Mutations in a nanobody designed against tick Enhancer of mRNA-decapping protein 4

The target, all or part of Enhancer of mRNA-decapping protein 4 from Rhipicephalus, has the sequence: MAFLQALSVADPAIVVSTCEMVCPTIAIGKDPCPLEQPVLLSLIELLCADLATRTAIKLKYLEEAVLSLNGENTVTPERRNAVLMRLFQKIKELLKQSPPHDMERVAKRLILVTQSALNC

The starting binder, a 114-residue nanobody (VHH), has the sequence: DVQLQESGGGLVQAGGSLRLSCAASGSVDSFKLMGWWRQAPGKEREFVARINSRGSTQLADSVKGRFTISIDSAENTLALQMNRLKPEDTAVYYCFAMDDDLYWGQGTQVTVSS

Computed backbone of the complex, before any changes:
């Protein structure tokens, strides 16, 4: 489980490099998701901390990770909502910078997905 | 390219039920996500319910226990079963679908009288 090892060292460069080697559908978009809910939240938090570099792959992984959140009681609602609110604000900041069209489309989808997760 | 059409809205008394349907021009099984948002007069559009391609659902806290979202592959429709309706549920309900793009329907009015 390369993602668990990358996340355990909490090194953003190693995690993003791992993301670049595997597509998000294979890594996290399966049923059942291979990552547990606390791990998914840690991935979201780590990736959204800096959306100024390697942005395209981070957005693809963030979308799939948020879609894989399921509302189960494996994490506290307060922690989940804090991470999701931070993500929401980071995407809004990205959109204010007038990103390229393809990136803008992904960011707008991600805002919708994140908002729906916050209301759960 | 993708067109969504809602139906099943109308006027209902509080405590009643309605079933909304959303017909899609593309296969409902091909979207990453489908769902419903609603907008009451003078308010921002708010999330109601979503279902992903694997059948996992999430509902807004305000409708949990009262609403159920489902996909009918045979009819190629998304459905929202709304039970124990309240005046607060009065809104225009919009179907949405997501693949690489976002698609929205035109909306259907739901009015719940006391």
């Amino acid at each position: 489980m390369a993602f668990l090892q990358a996340l355990s060292v909490a090194d953003p460069a190693i995690v993003v490099s791992t993301c670049e080697m595997v597509c998000p559908t294979i890594a996290i978009g399966k049923d059942p998701c291979p990552l547990e809910q606390p791990v998914l939240l840690s991935l979201i938090e780590l990736l959204c901390a800096d959306l100024a570099t390697r942005t395209a792959i981070k957005l693809k992984y963030l979308e799939e990770a948020v879609l894989s959140l399921n509302g189960e009681n494996t994490v506290t609602p307060e922690r989940r909502n804090a991470v999701l609110m931070r993500l929401f604000q980071k995407i809004k900041e990205l959109l204010k910078q007038s990103p390229p069209h393809d990136m803008e489309r992904v960011a707008k989808r991600l805002i919708l997905v994140t908002q729906s997760a916050l209301n759960c | 390219d993708v067109q969504l059409q809602e139906s099943g809205g109308g006027l209902v008394q509080a405590g009643g039920s309605l079933r909304l349907s959303c017909a899609a021009s593309g296969s409902v099984d091909s979207f990453k996500l489908m769902g419903w948002w609603r907008q009451a007069p003078g308010k921002e559009r708010e999330f109601v319910a979503r279902i992903n391609s694997r059948g996992s659902t999430q509902l807004a806290d305000s409708v949990k226990g009262r609403f159920t979202i489902s996909i009918d592959s045979a009819e190629n429709t998304l459905a929202l079963q709304m039970n124990r309706l309240k005046p607060e549920d009065t809104a225009v309900y919009y179907c949405f679908a997501m693949d690489d793009d976002l698609y929205w329907g035109q909306g259907t009015q739901v009015t719940v009288s006391s």

The site is a helical surface of the target that includes Leu67, Arg105, Arg109, Leu112, Val113 and Ser116, bordered by loops around Asp31, Asn70 and Cys120. The nanobody meets it with all three CDR loops and several framework residues. Numbering is sequential along each chain and follows no antibody scheme. All structures and outcomes here are computed predictions, untested by experiment.

Variant 1. Swapping binder Lys32 to Asn in CDR1 is predicted to leave a far weaker binder than the starting design. Lys32 only grazes target Glu63, yet with Asn the nanobody has no reliable placement on the target. A long, positive side chain near that acidic residue may matter more than so light a contact suggests, but there is no dependable structure to confirm this. Lys32 stays.

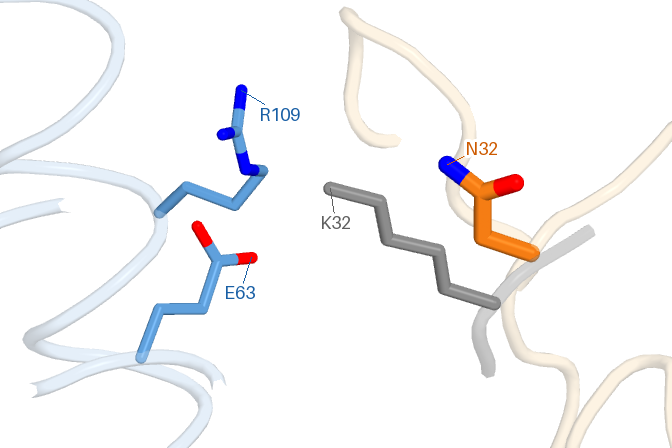
Lys32 to Asn beside target Glu63 and Arg109, with the old side chain in gray, the new one in orange and target residues in blue. These views use one predicted model apiece and draw its polar contacts as dashes; the text follows the consensus of the predictions, so the two can differ.

Variant 2. Following mutation of binder Asp99 to Ala in CDR3, the nanobody is predicted to bind more strongly. Both residues only brush target Arg109, and the backbone of binder Asp100 loses its hydrogen bond to target Arg105, so the contacts do not explain the gain. Ala99 is carried forward in the best design so far.

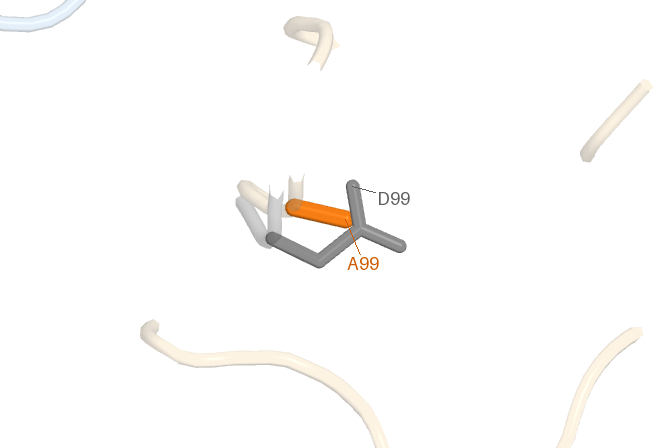
Asp99 to Ala, with no target residue near enough to be drawn.

Variant 3. For binder Leu33 to Pro in CDR1, the predicted effect on binding is unfavorable. Leucine rests against target Leu67, which proline scarcely reaches. Binder Met98 picks up target Glu63, but binder Phe47 and Phe96 lose their packing with target Asn119 and Leu112, respectively. The short ring probably gives up useful hydrophobic contact and may also constrain the backbone. Leu33 is retained.

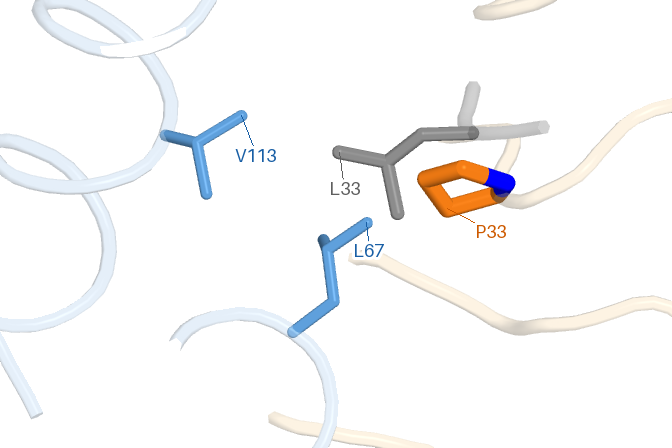
Leu33 to Pro, shown with target Leu67 and Val113.

Variant 4. Swapping binder Ser56 to Arg in CDR2 and Met98 to Leu in CDR3 is expected to weaken binding. Ser56 has no lasting contact, whereas Arg56 packs against target Asn70, hydrogen-bonds to its backbone and forms a salt bridge with target Glu72. Leu98 keeps methionine's contact with target Arg109 but trades Val113 for Leu67. Elsewhere, binder Gln58 and Asp61 lose hydrogen bonds to the target backbone at Leu69 and Asn119. The new contacts apparently fail to offset the losses, though neither mutation can be singled out. Both are dropped.

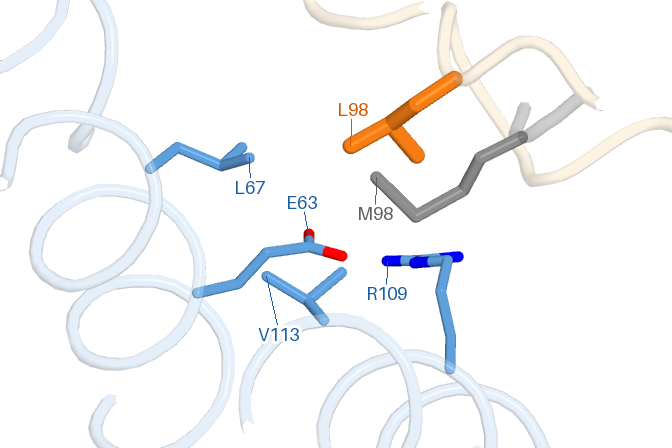
Met98 to Leu among target Glu63, Leu67, Arg109 and Val113.

Variant 5. With binder Gln58 changed to Leu in CDR2, the modelled binding is stronger. Glutamine hydrogen-bonds to the backbone of target Leu69 and touches Cys120. Leucine gives up that bond and nestles against target Asn70, Ala117 and Cys120, while binder Arg50 and Lys64 gain packing with target Ser116 and Cys120, respectively. This recess appears to reward a compact nonpolar side chain more than a polar link. Leu58 joins the best design so far.

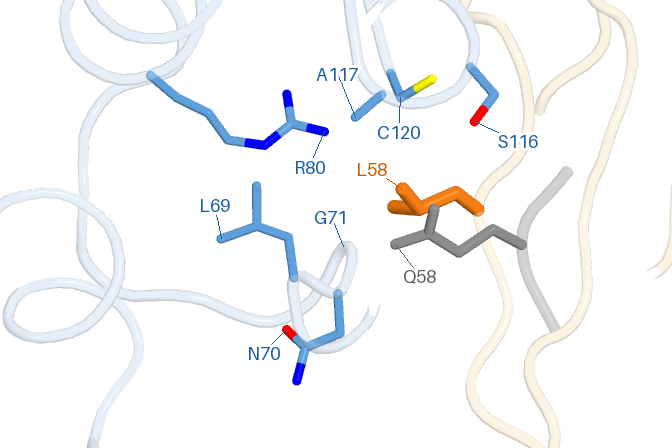
Gln58 to Leu, with target Leu69, Asn70, Ala117 and Cys120 nearby.

Variant 6. Binder Leu58 to Ile has essentially no predicted effect on binding. Isoleucine meets the same target residues, Asn70, Ala117 and Cys120. Around it, binder Arg50 gains a hydrogen bond to the backbone of target Leu69 and binder Asp61 loses its bond to target Asn119. At this size, the branching of the side chain seems to matter little. Leu58 remains.

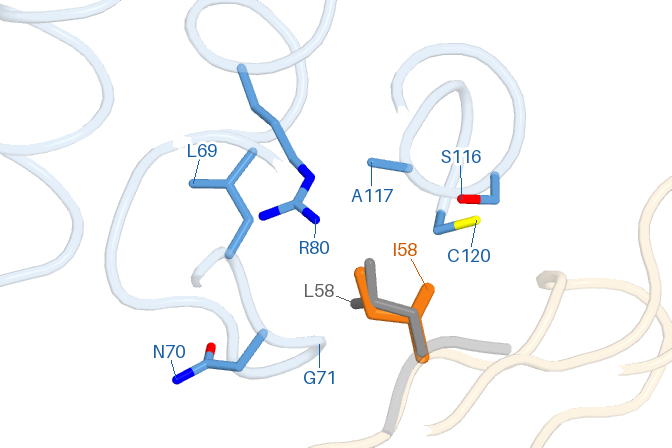
Leu58 to Ile beside target Asn70, Ala117 and Cys120.

Variant 7. Replacing binder Leu33 with His is predicted to give a weaker binder. Histidine still lies against target Leu67, but the neighbors shift: binder Lys32 exchanges a salt bridge with target Glu63 for one with Glu64, and binder Arg50 loses its hydrogen bond to the backbone of target Val113. A flat, polar ring is probably a poorer match than leucine for the aliphatic Leu67. The mutation is discarded.

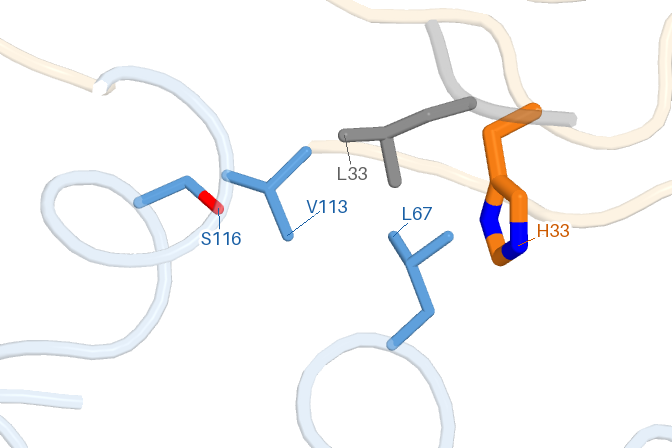
Leu33 to His, shown with target Leu67, Val113 and Ser116.

Variant 8. Following mutation of binder Leu58 to Tyr, the computed binding is far weaker. Tyrosine keeps target Asn70 and Cys120, reaches Gly71 and hydrogen-bonds to Arg80, but leaves Ala117. Binder Arg50 loses its contacts with target Val113 and Ser116, and binder Asp61 its backbone bond with target Asn119. The ring is likely too large for a recess that suits leucine and isoleucine, and seems to disturb the surrounding interface. Leu58 is kept.

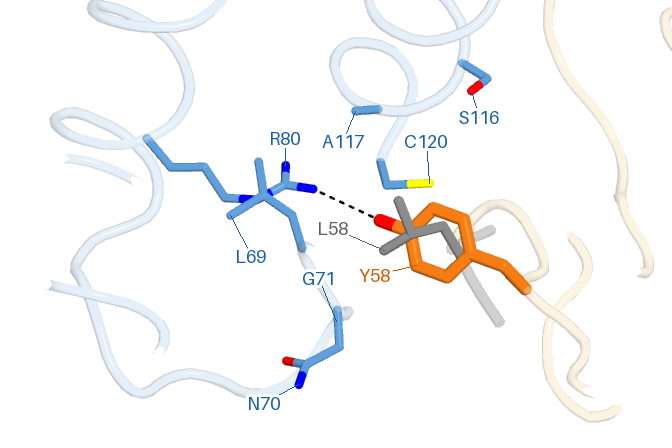
Leu58 to Tyr among target Asn70, Gly71, Arg80, Ala117 and Cys120.

Variant 9. For binder Arg54 to His together with Leu59 to Asn, both in CDR2, the predicted effect is favorable. Arg54 leans on target Asp31. His54 keeps that contact, adds target Lys30 and hydrogen-bonds to the backbone of Gly29. Position 59 stays peripheral, with leucine skimming target Cys120 and asparagine skimming Asn119 as well. A closer fit to the Gly29 to Asp31 loop is a plausible cause, but the pair does not separate the two contributions. Both mutations enter the best design so far.

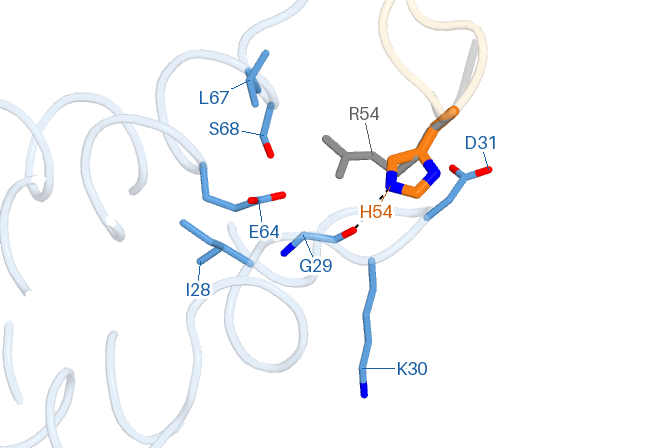
Arg54 to His next to target Gly29, Lys30 and Asp31.

Variant 10. Swapping binder Asp101 to Ser in CDR3 is expected to leave an about equally good binder. The salt bridge with target Arg105 disappears, and serine finds no persistent partner. The ion pair evidently adds little, perhaps because water competes for both charges. Asp101 stays, as the change offers no advantage.

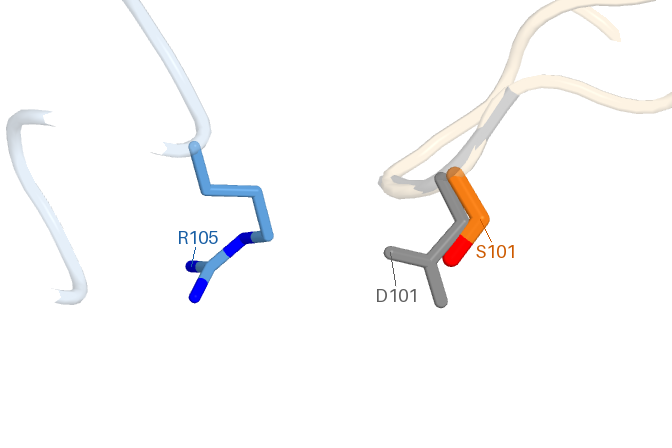
Asp101 to Ser, shown with target Arg105.

Variant 11. With binder Asp101 changed to Asn, the nanobody is predicted to bind about as strongly as before. Asparagine preserves the shape of aspartate without its charge, and the salt bridge with target Arg105 fades to a glancing contact. As with serine, this suggests that the charge is dispensable. The best design so far is unchanged.

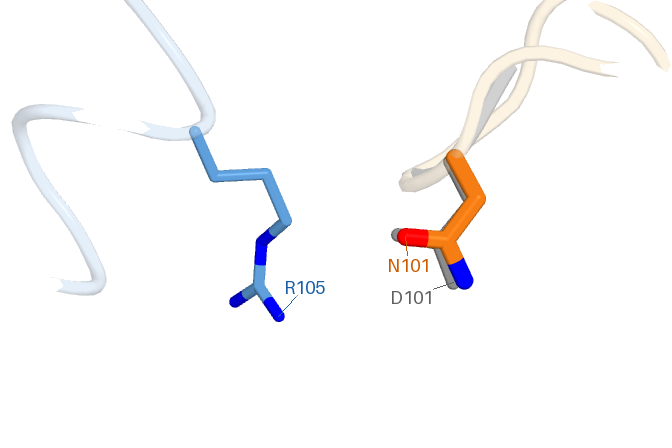
Asp101 to Asn, shown with target Arg105.

Variant 12. The computed effect of binder Ser56 to Gln is neutral. Serine now brushes target Leu69 and Asn70, and the longer glutamine brushes Asp31, Ser68 and Asn70. Neither engages firmly, which is consistent with a tolerant position at the rim of the interface. Ser56 is retained.

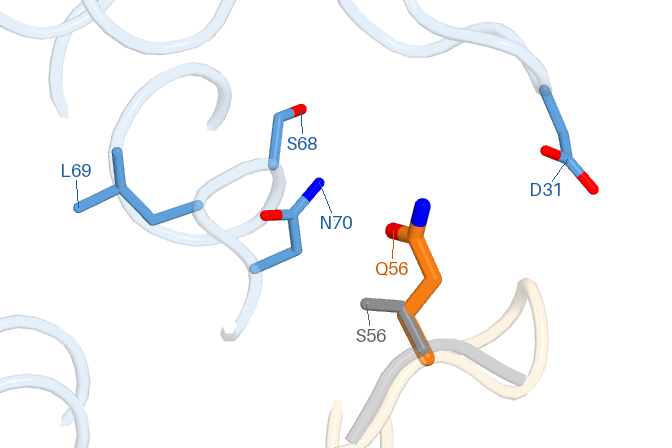
Ser56 to Gln near target Asp31, Ser68, Leu69 and Asn70.

Variant 13. Swapping binder Leu33 to Ile and Asn59 to Phe is predicted to leave a far weaker binder. Ile33 still contacts target Leu67, Phe59 only grazes target Cys120 and no longer Asn119, and binder Arg50 stops packing against target Ser116. These modest changes do not account for so large a drop. Branching close to the backbone at 33 or a poorly buried ring at 59 could each contribute. Neither mutation is kept.

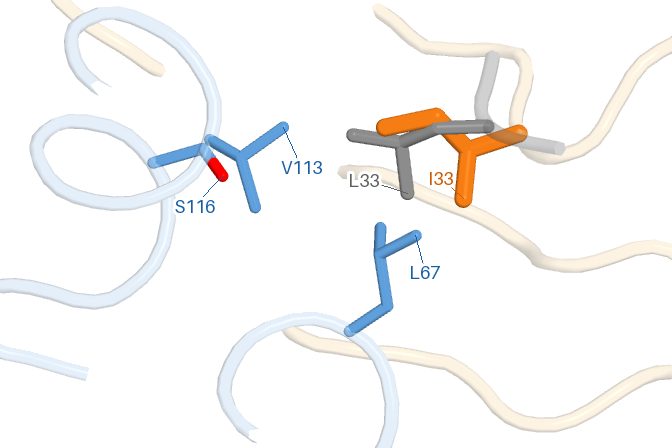
Leu33 to Ile beside target Leu67, Val113 and Ser116.

Variant 14. Following mutation of binder Leu102 to Tyr in CDR3, the modelled binding is stronger. Both residues lie against target Arg109 and Leu112, and binder Arg50 shifts a hydrogen bond from the target backbone at Val113 to that at Leu67. Tyrosine may suit this mixed surface because it offers a polar tip near the arginine as well as carbon for packing. Tyr102 becomes part of the best design so far.

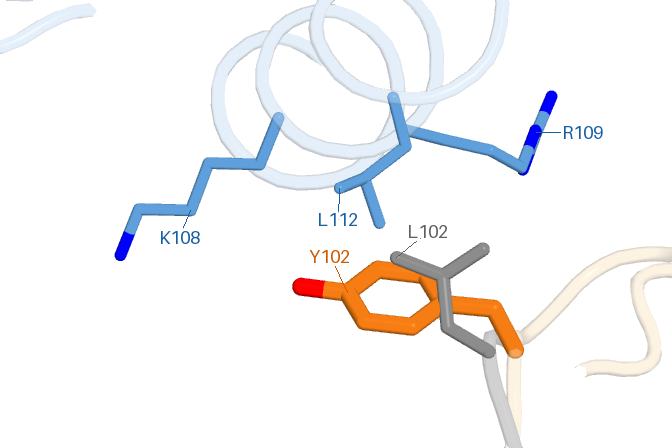
Leu102 to Tyr, with target Lys108, Arg109 and Leu112.

Variant 15. For binder Leu33 to Trp combined with Tyr102 back to Leu, the predicted effect is unfavorable. Trp33 keeps target Leu67 and extends to Ser116, while Leu102 holds target Arg109 but loses Leu112. Binder Arg50 loses its hydrogen bonds to the target backbone at Val66 and Leu69, possibly crowded by the indole. The reversal at 102 could explain the decline by itself, so tryptophan's share is uncertain. Both mutations are dropped.

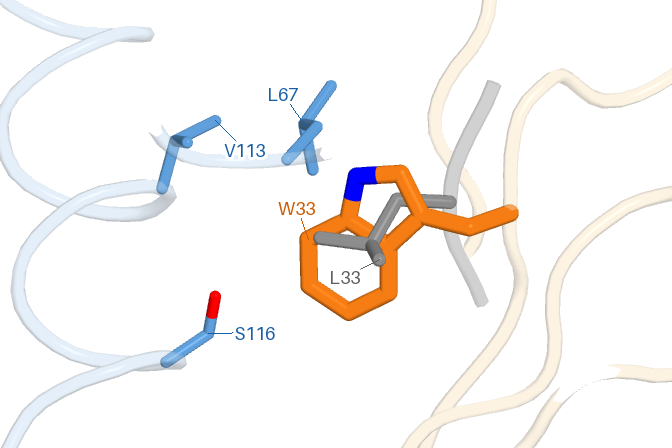
Leu33 to Trp among target Leu67, Val113 and Ser116.

Variant 16. Replacing binder Tyr102 with Glu is expected to give a binder of about the same strength. Glutamate packs against target Arg109 and Leu112 just as tyrosine does, so an aromatic ring appears unnecessary. Both have a carbon stem and a polar end, which may fit this basic patch better than leucine, although no salt bridge is seen. Tyr102 remains.

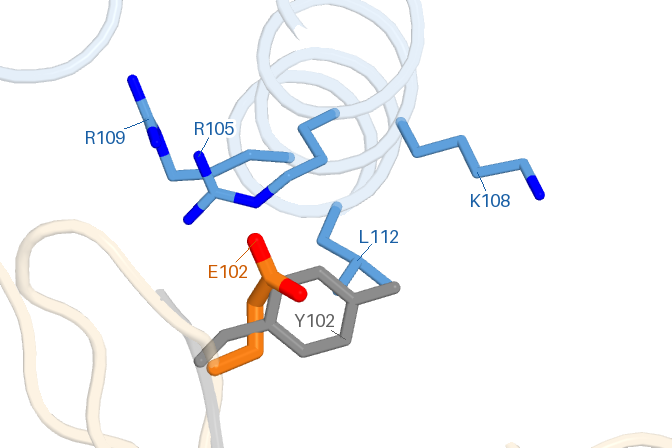
Tyr102 to Glu near target Arg105, Lys108, Arg109 and Leu112.

Variant 17. With binder His54 changed to Lys, the predicted binding is weaker. Lysine hydrogen-bonds to the backbone of target Gly29 and Lys30 and still touches Asp31, but loses histidine's packing against Lys30. A compact, largely neutral ring may sit better here than a flexible positive chain, which also fits the earlier gain when arginine was replaced. His54 is kept.

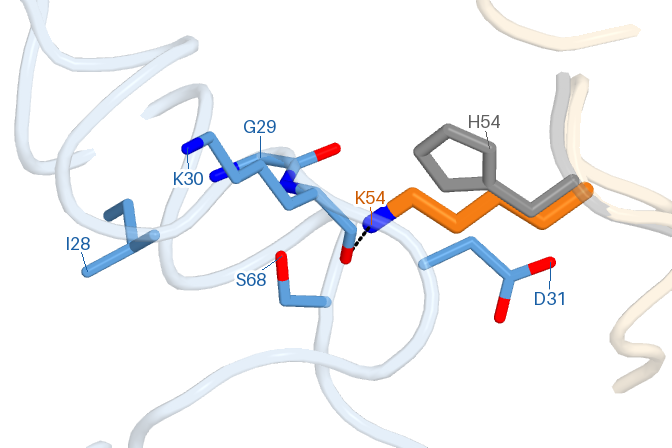
His54 to Lys beside target Gly29, Lys30 and Asp31.

The best design overall is variant 14, which carries Arg54 to His, Gln58 to Leu, Leu59 to Asn, Asp99 to Ala and Leu102 to Tyr. It has a confidently modelled interface and is predicted to bind far better than the starting design.

Its sequence is: DVQLQESGGGLVQAGGSLRLSCAASGSVDSFKLMGWWRQAPGKEREFVARINSHGSTLNADSVKGRFTISIDSAENTLALQMNRLKPEDTAVYYCFAMADDYYWGQGTQVTVSS

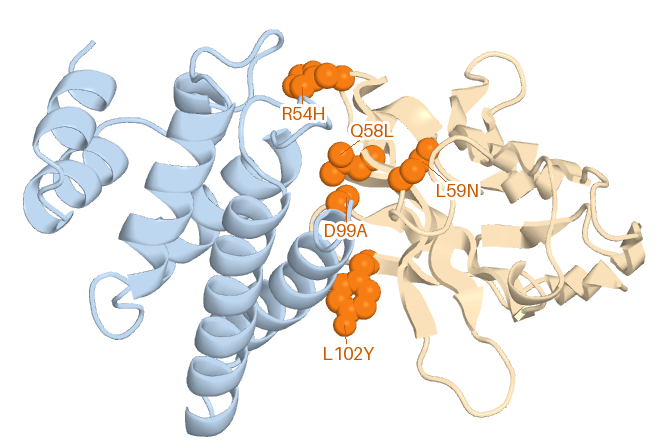
The final complex, with the target in pale blue, the binder in pale orange and the side chains that differ from the start as orange spheres.

The predictions favor a binder that covers the target's hydrophobic helical surface and anchors to the adjoining backbone. Binder Trp37, Phe96, Tyr102 and Trp104 gather around target Leu112, Met98 spans target Leu67, Arg109 and Val113, and Phe47 covers target Gln115, Ser116 and Cys120. Binder Arg50 hydrogen-bonds to target Ser116 and the backbone of Val66, Leu67 and Leu69, while the backbones of binder Asp61 and Asp100 engage target Asn119 and the Arg105 and Arg109 pair, respectively. Of these positions only 98 and 102 are varied, so the roles of the rest are inferred from structure alone.

At the varied binder positions, the predictions favor lysine at 32 near target Glu63, leucine at 33 against target Leu67, and histidine at 54 on the target's Gly29 to Asp31 loop, adopted along with asparagine at 59. They prefer leucine or isoleucine at 58 beside target Ala117, alanine over aspartate at 99, and tyrosine or glutamate over leucine at 102. Position 101 tolerates small neutral polar residues, and 56 accepts serine or glutamine. The changes to avoid are asparagine at 32 and tyrosine at 58 above all, followed by proline or histidine at 33 and lysine at 54. A new hydrogen bond or salt bridge is no assurance of better predicted binding on this target, particularly when existing packing or backbone contacts are lost in exchange.